# An antibody Fv against a Paenibacillus phage portal protein

An asparagine in a loop of this Paenibacillus phage portal protein stands out at the binding site, with the starting antibody's heavy chain gathered around it. Beside it lie strands bearing hydrophobic side chains and arginines. No binding measurements enter this account: every structure and effect is a prediction.

Target sequence, possibly a single domain: MISEDIKSGMLARLEELEPGYGRYNEQMPGDAQKPAFLVSLVDSTQQKEINRRYRRSMTFAIQFFPDPGSLTQRADCLRMGERLYSQLECVVSDNILYRGSGMKYEVVDEELQFNISFSIRLIHEQETVPSLMETIEQEGHIR

Starting Fv: VH: QVQLQESGAELVRPGASVKLSCKASGYTSTIYIINWVKQRPGQGLEWIGNIVYVNGKTNYNQKFKDKATLTVDKSSNTAYIQLSSPTSEDSAVYYCTRQDFEYFYWGQGTTLTVSA VL: DIQLTQSPALMSASPGEKVTMTCSASSSVVDIYWYQQKPRSSPKPWIYLTSNLASGVPARFSGSGSGTSYSLTISSMEAEDAATYYCQQQYGGTLTFGGGTKLELK

Backbone model:
């Protein structure tokens, strides 16, 4: 799944930035050690373009939970939000680059709520049509 | 302003390991991919493989997986290709390209000659 | 792996002629890149994402195509256009090049 590949790239990037922080995919245990990140898919849309091309736009939420022992938790979240603006412009998964866009954040109840989108182009493999040229090949796996 | 500085031309004996370099400059710490491309005299372009600069993960053309080893050195901002047991078939120009999403920036190429 | 076949391998054109060369993929690809290469020079990015001209490329060049069939067109051949043109695609983090079309001035 492309969304899982992009999430994996984001989680890997977050590990590079803060190797000691917790990192969670979609679900965070109630006893999770903090500071931590939680990454979840918020929205996925697909829009047809010309020539069997499609654009898939995926929006992810990154929640940052600061160190509960910090005396400056809101400031820590604000600094992290600014840092993520610069550090998530590109993520990589399986030697494929994904460009981040549509970034925004807010700090709510001393937690960072950060949103980012990725837009990719896809192509639908055309089904083999029984044609006037008598092509016999059957579609079995084309997306 | 991305700049790629490749190592100079090399003349080596058969079997002597060789390591070519590609230094990127003019860019601050962004995630990017370095591709390596081979072109023998009078021949087309062959993709050797690539390496993700930030984490060193590699992806190889199956044809070259036992010939080429791709590495990066973050301290010097340099990517490398090492060719094992060179033969005359390895005599070629080797290009590095920096991939930034939909754009590829090409170096000038490094000529490798493996003596007969 | 996706294979790219360029046709013709060799062609000639007189100044002013329209030139069209093709790049066929063994399976559908999203986009094709084109490179121009002259003797003793590195390949130059020429067309990216199928139809966008790279910086400095004359407006007489165009790219088009979709699925498995792509082309590079020169609306009116000029002497400086004589070169070898390569197509390239990227899929699953891997790159593939076509075998090239050598365009000569007649």

HC and LC mark the antibody's heavy and light chains, and unlabelled residues belong to the target. Numbering is sequential along each chain. Each mutant is made from, and compared with, the best design so far.

Initially, HC N50 and the backbone of HC K57 hydrogen-bond to that asparagine, N95. HC I31, HC I33, HC V52 and HC F101 cover the patch around C90, V92 and L97. HC E102 forms a salt bridge with R99, while LC D31 pairs with R53 and R121.

## The N95 loop and the arginines facing LC

The first mutant combines HC I51→Y with LC G93→W, and predicted binding is greatly reduced. Originally, HC I51 grazes N95 and LC G93 lies lightly against D94, N95 and I96. With both aromatics present, no reliable binding arrangement emerges. Crowding of the loop is plausible, though neither swap can be blamed individually.

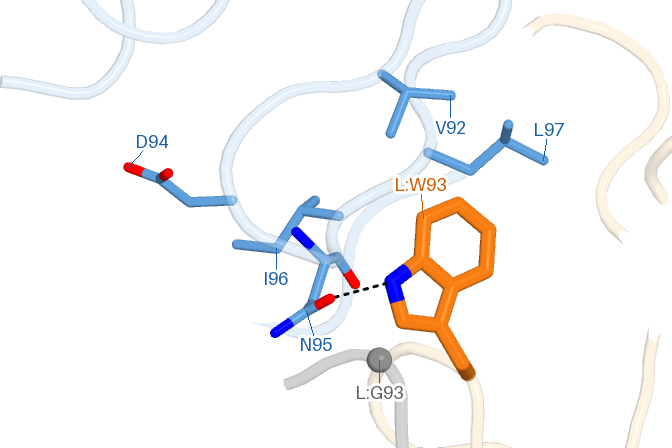
LC G93→W near target D94, N95 and I96, with the old side chain gray, the new one orange and target residues blue. In every panel, a dashed line is a polar contact in that particular model; only those that persist from model to model count as bonds in the text.

With LC S28→M and LC D31→P, the Fv is predicted to bind more weakly. Methionine rests against I123, which serine only brushed, but proline cannot replace the salt bridges to R53 and R121. The antibody shifts, and the LC V30 backbone loses its hydrogen bond to R53. These polar losses probably outweigh the added packing.

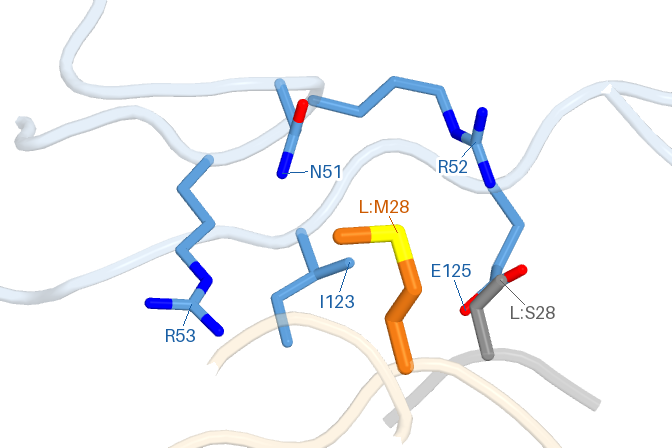
LC S28→M near target R52, I123 and E125.

## CDR-H3 and the strands around L97

Pairing HC T58→L with HC F101→G makes predicted binding far weaker. HC position 58 only skims N95 either way. Glycine, however, gives up the ring's packing against C90, L97, Y98 and R99, and the salt bridges from HC E102 to R99 and LC D31 to R53 disappear. New contacts from HC I33 to V92 and LC Y70 to R53 do not compensate. The missing ring is the likelier cause.

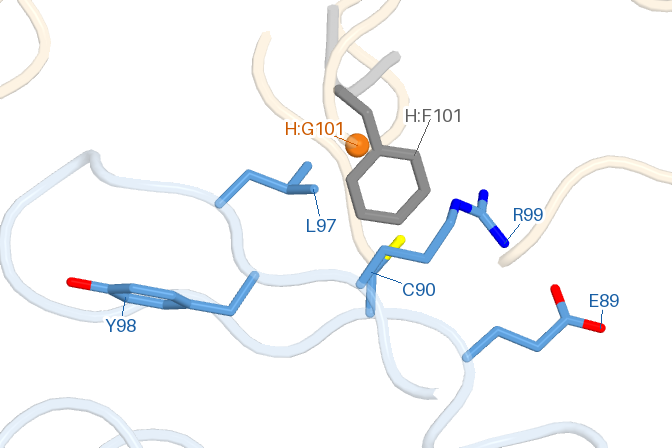
HC F101→G beside target C90, L97, Y98 and R99.

HC F101→M together with LC V29→I leaves predicted binding essentially unchanged. Methionine still covers C90, Y98 and R99, though not L97, and HC I31 gains contact with V91. LC position 29 remains marginal to I123. Hydrophobic bulk at HC 101 thus seems to matter more than aromaticity.

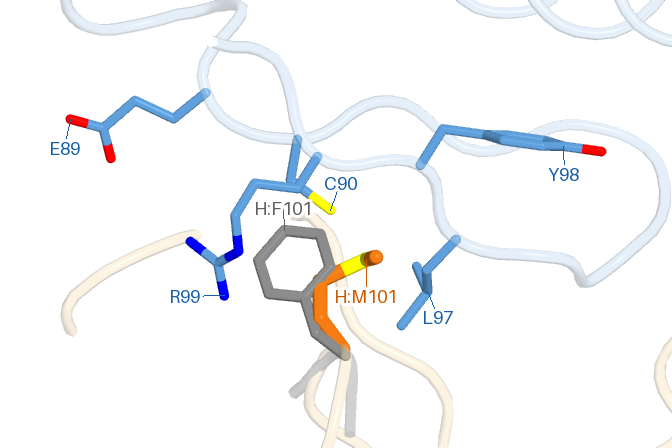
HC F101→M beside target C90, L97, Y98 and R99.

Predicted binding is also about the same after HC E102→Y and LC G92→N. Tyrosine forfeits the R99 salt bridge and finds no lasting partner, while asparagine just brushes I96, as glycine did. The antibody shifts, bringing HC Q99 against L97 and breaking the contacts of LC D31 with R53 and LC S66 with N51. The R99 bridge appears replaceable. None of these swaps is kept.

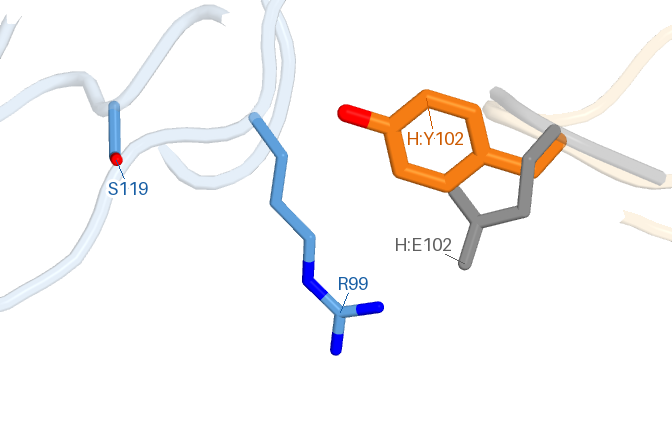
HC E102→Y near target R99 and S119.

## The heavy chain around N95

HC I51→L on its own reduces predicted binding. Isoleucine's faint contact with N95 vanishes, which hardly explains the loss. Its beta-branched shape may help support CDR-H2.

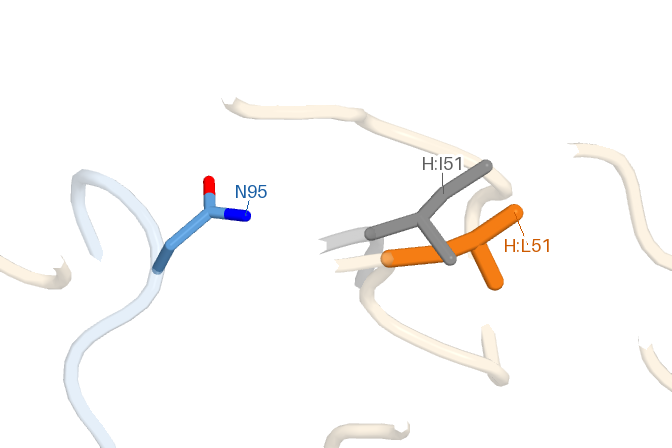
HC I51→L near target N95.

The HC I33→Y mutant is predicted to bind much more weakly. Isoleucine fits against N95 and L97, whereas tyrosine yields no dependable model of the complex. The space probably cannot accommodate a long, rigid ring.

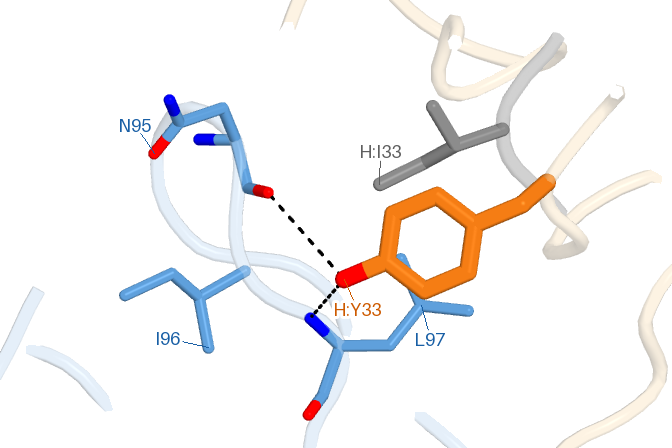
HC I33→Y beside target N95, I96 and L97.

## CDR-L1 and CDR-H1

With LC V30→L, predicted binding is improved. Leucine preserves the backbone hydrogen bond to R53 and the packing against R121 and I123, and also reaches L122. The longer side chain seems to fill this surface better, even though LC D31 loses its bridge to R53 and LC S66 leaves N51. This becomes the best design so far.

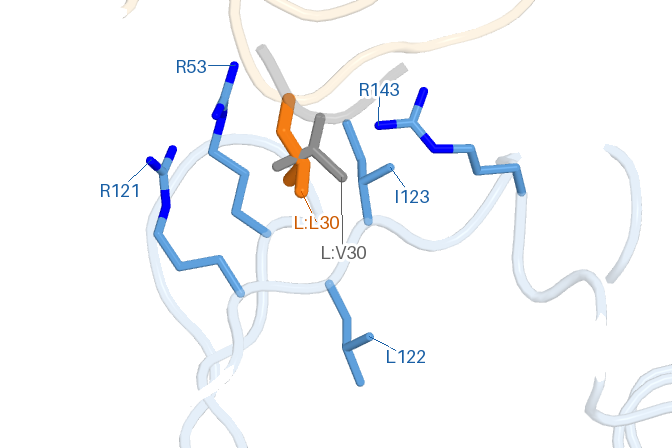
LC V30→L among target R53, R121, L122 and I123.

Adding HC T30→D and HC I33→L makes predicted binding stronger. Aspartate forms a salt bridge with the helical residue R13, which threonine scarcely reached. Leucine retains the contacts with N95 and L97. Elsewhere, the LC V29 backbone gains a hydrogen bond to R53, while LC S28 loses one to E125. Both swaps are carried forward, their separate contributions unresolved.

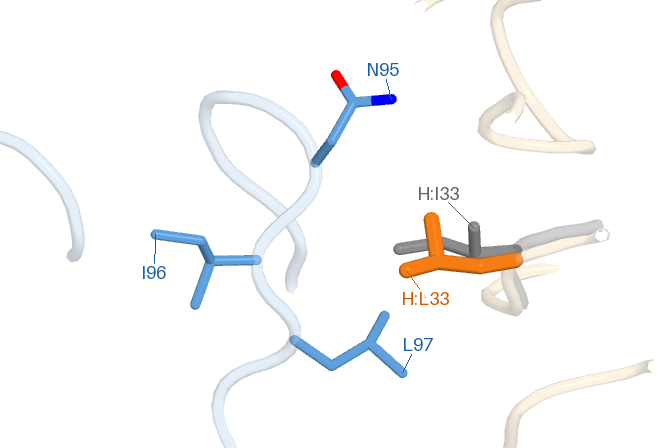
HC I33→L beside target N95, I96 and L97.

## CDR-L3 and CDR-H2

LC Y91→P leaves predicted binding much as it was. Neither residue contacts the target consistently, which may explain why so drastic a change is tolerated. Tyrosine stays.

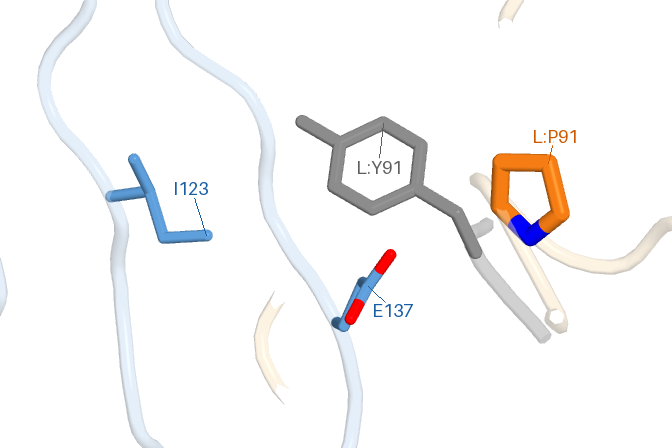
LC Y91→P with target I123 and E137.

After HC N50→Q, the Fv is predicted to bind more weakly. Glutamine has the same amide on a longer arm, and the hydrogen bond to N95 fades to a glancing contact. HC N59 also loses its contact with N95, and LC V29 its bond to R53, although LC Y91 now meets I123. Hydrogen bonds depend on distance and angle, so the extra carbon probably misplaces the amide. Asparagine is retained.

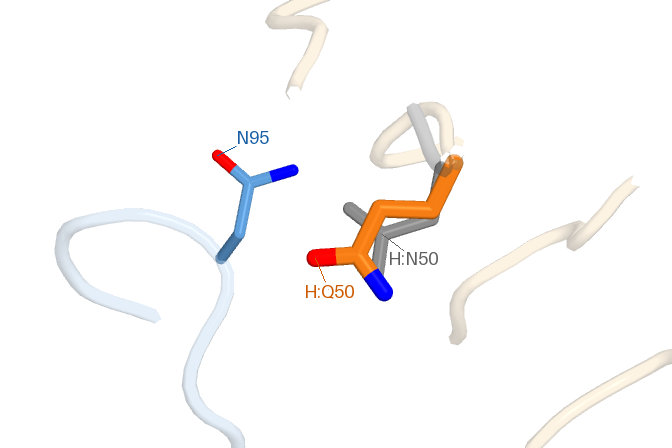
HC N50→Q beside target N95.

## The edges of the interface

HC D100→N makes no appreciable difference to predicted binding and is not adopted. Both residues only graze L97, and LC Y91 gains contact with I123. The negative charge here seems to matter little.

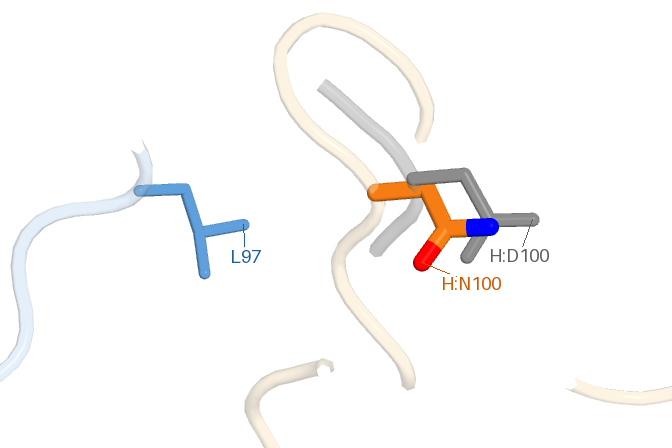
HC D100→N near target L97.

For HC D30→S with LC V29→I, predicted binding is again roughly unchanged. Serine replaces the R13 salt bridge with a hydrogen bond. Isoleucine loses the backbone bond to R53 and sits loosely by R53 and I123. A neutral polar partner may therefore suffice for R13, cautioning against crediting the earlier gain to charge alone. Neither swap is kept.

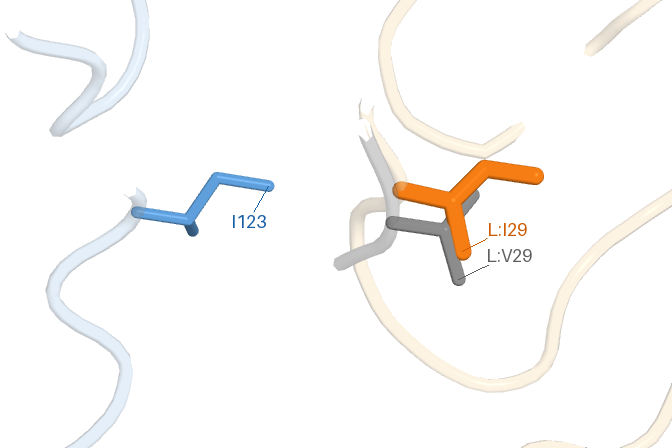
LC V29→I near target I123.

HC D100→W improves predicted binding and joins the best design so far. Where aspartate brushed L97, tryptophan lightly touches C90, L97 and R99, while HC I31 loses contact with V91. Such slight contacts do not fully explain the gain. Since asparagine made no difference, the large ring is a likelier cause than charge removal.

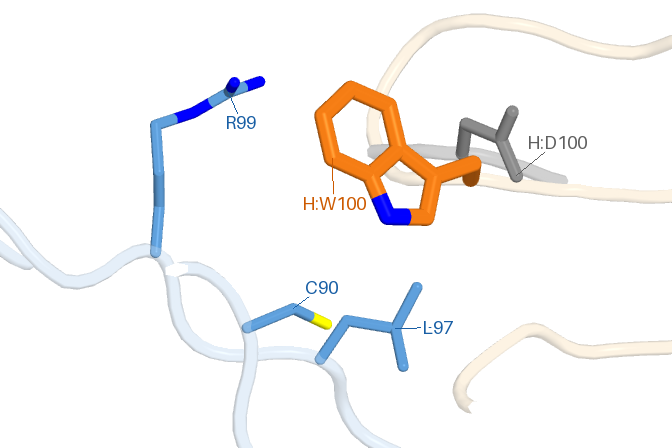
HC D100→W near target C90, L97 and R99.

With LC Y91→H, predicted binding is effectively unchanged. Histidine, like tyrosine and proline, finds no persistent target partner, and the swap is dropped.

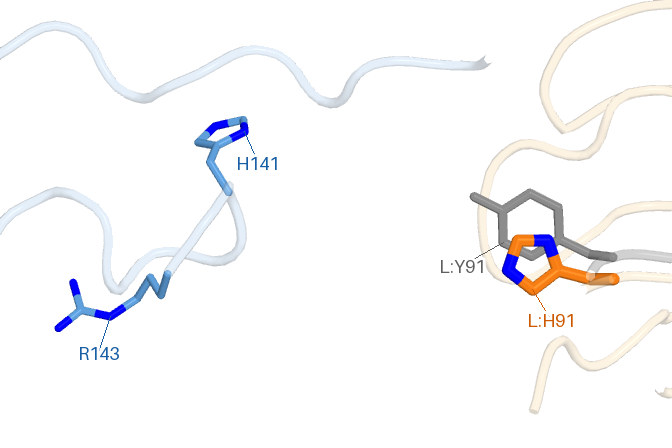
LC Y91→H with target H141 and R143.

## What the target wants

The best design overall carries HC T30→D, HC I33→L, HC D100→W and LC V30→L. It is predicted to bind far more tightly than the starting Fv, with a confidently modelled interface.

Its sequence: VH: QVQLQESGAELVRPGASVKLSCKASGYTSDIYLINWVKQRPGQGLEWIGNIVYVNGKTNYNQKFKDKATLTVDKSSNTAYIQLSSPTSEDSAVYYCTRQWFEYFYWGQGTTLTVSA VL: DIQLTQSPALMSASPGEKVTMTCSASSSVLDIYWYQQKPRSSPKPWIYLTSNLASGVPARFSGSGSGTSYSLTISSMEAEDAATYYCQQQYGGTLTFGGGTKLELK

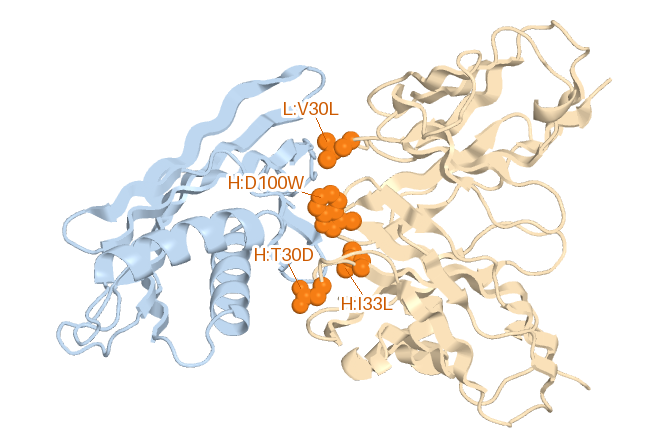
The whole final complex, with the target pale blue, the Fv pale orange and side chains that differ from the start as orange spheres.

Around N95, the predictions favor a close fit: asparagine at HC 50, isoleucine at HC 51 and leucine or isoleucine at HC 33. On the C90 and L97 patch, they favor a substantial hydrophobic side chain at HC 101, with tryptophan beside it at HC 100. HC I31 and HC V52 also cover this region but are never varied.

Among the arginines, the predictions favor leucine at LC 30, lying against R121 and I123 with its backbone bonded to R53. Aspartate at LC 31 pairs with R121, and aspartate or serine at HC 30 suits R13. HC 102 and LC 91 appear more permissive.

They argue against tyrosine at HC 33, glutamine at HC 50 and leucine at HC 51. On evidence from paired swaps only, they also disfavor glycine at HC 101, proline at LC 31 and large aromatics at HC 51 and LC 93.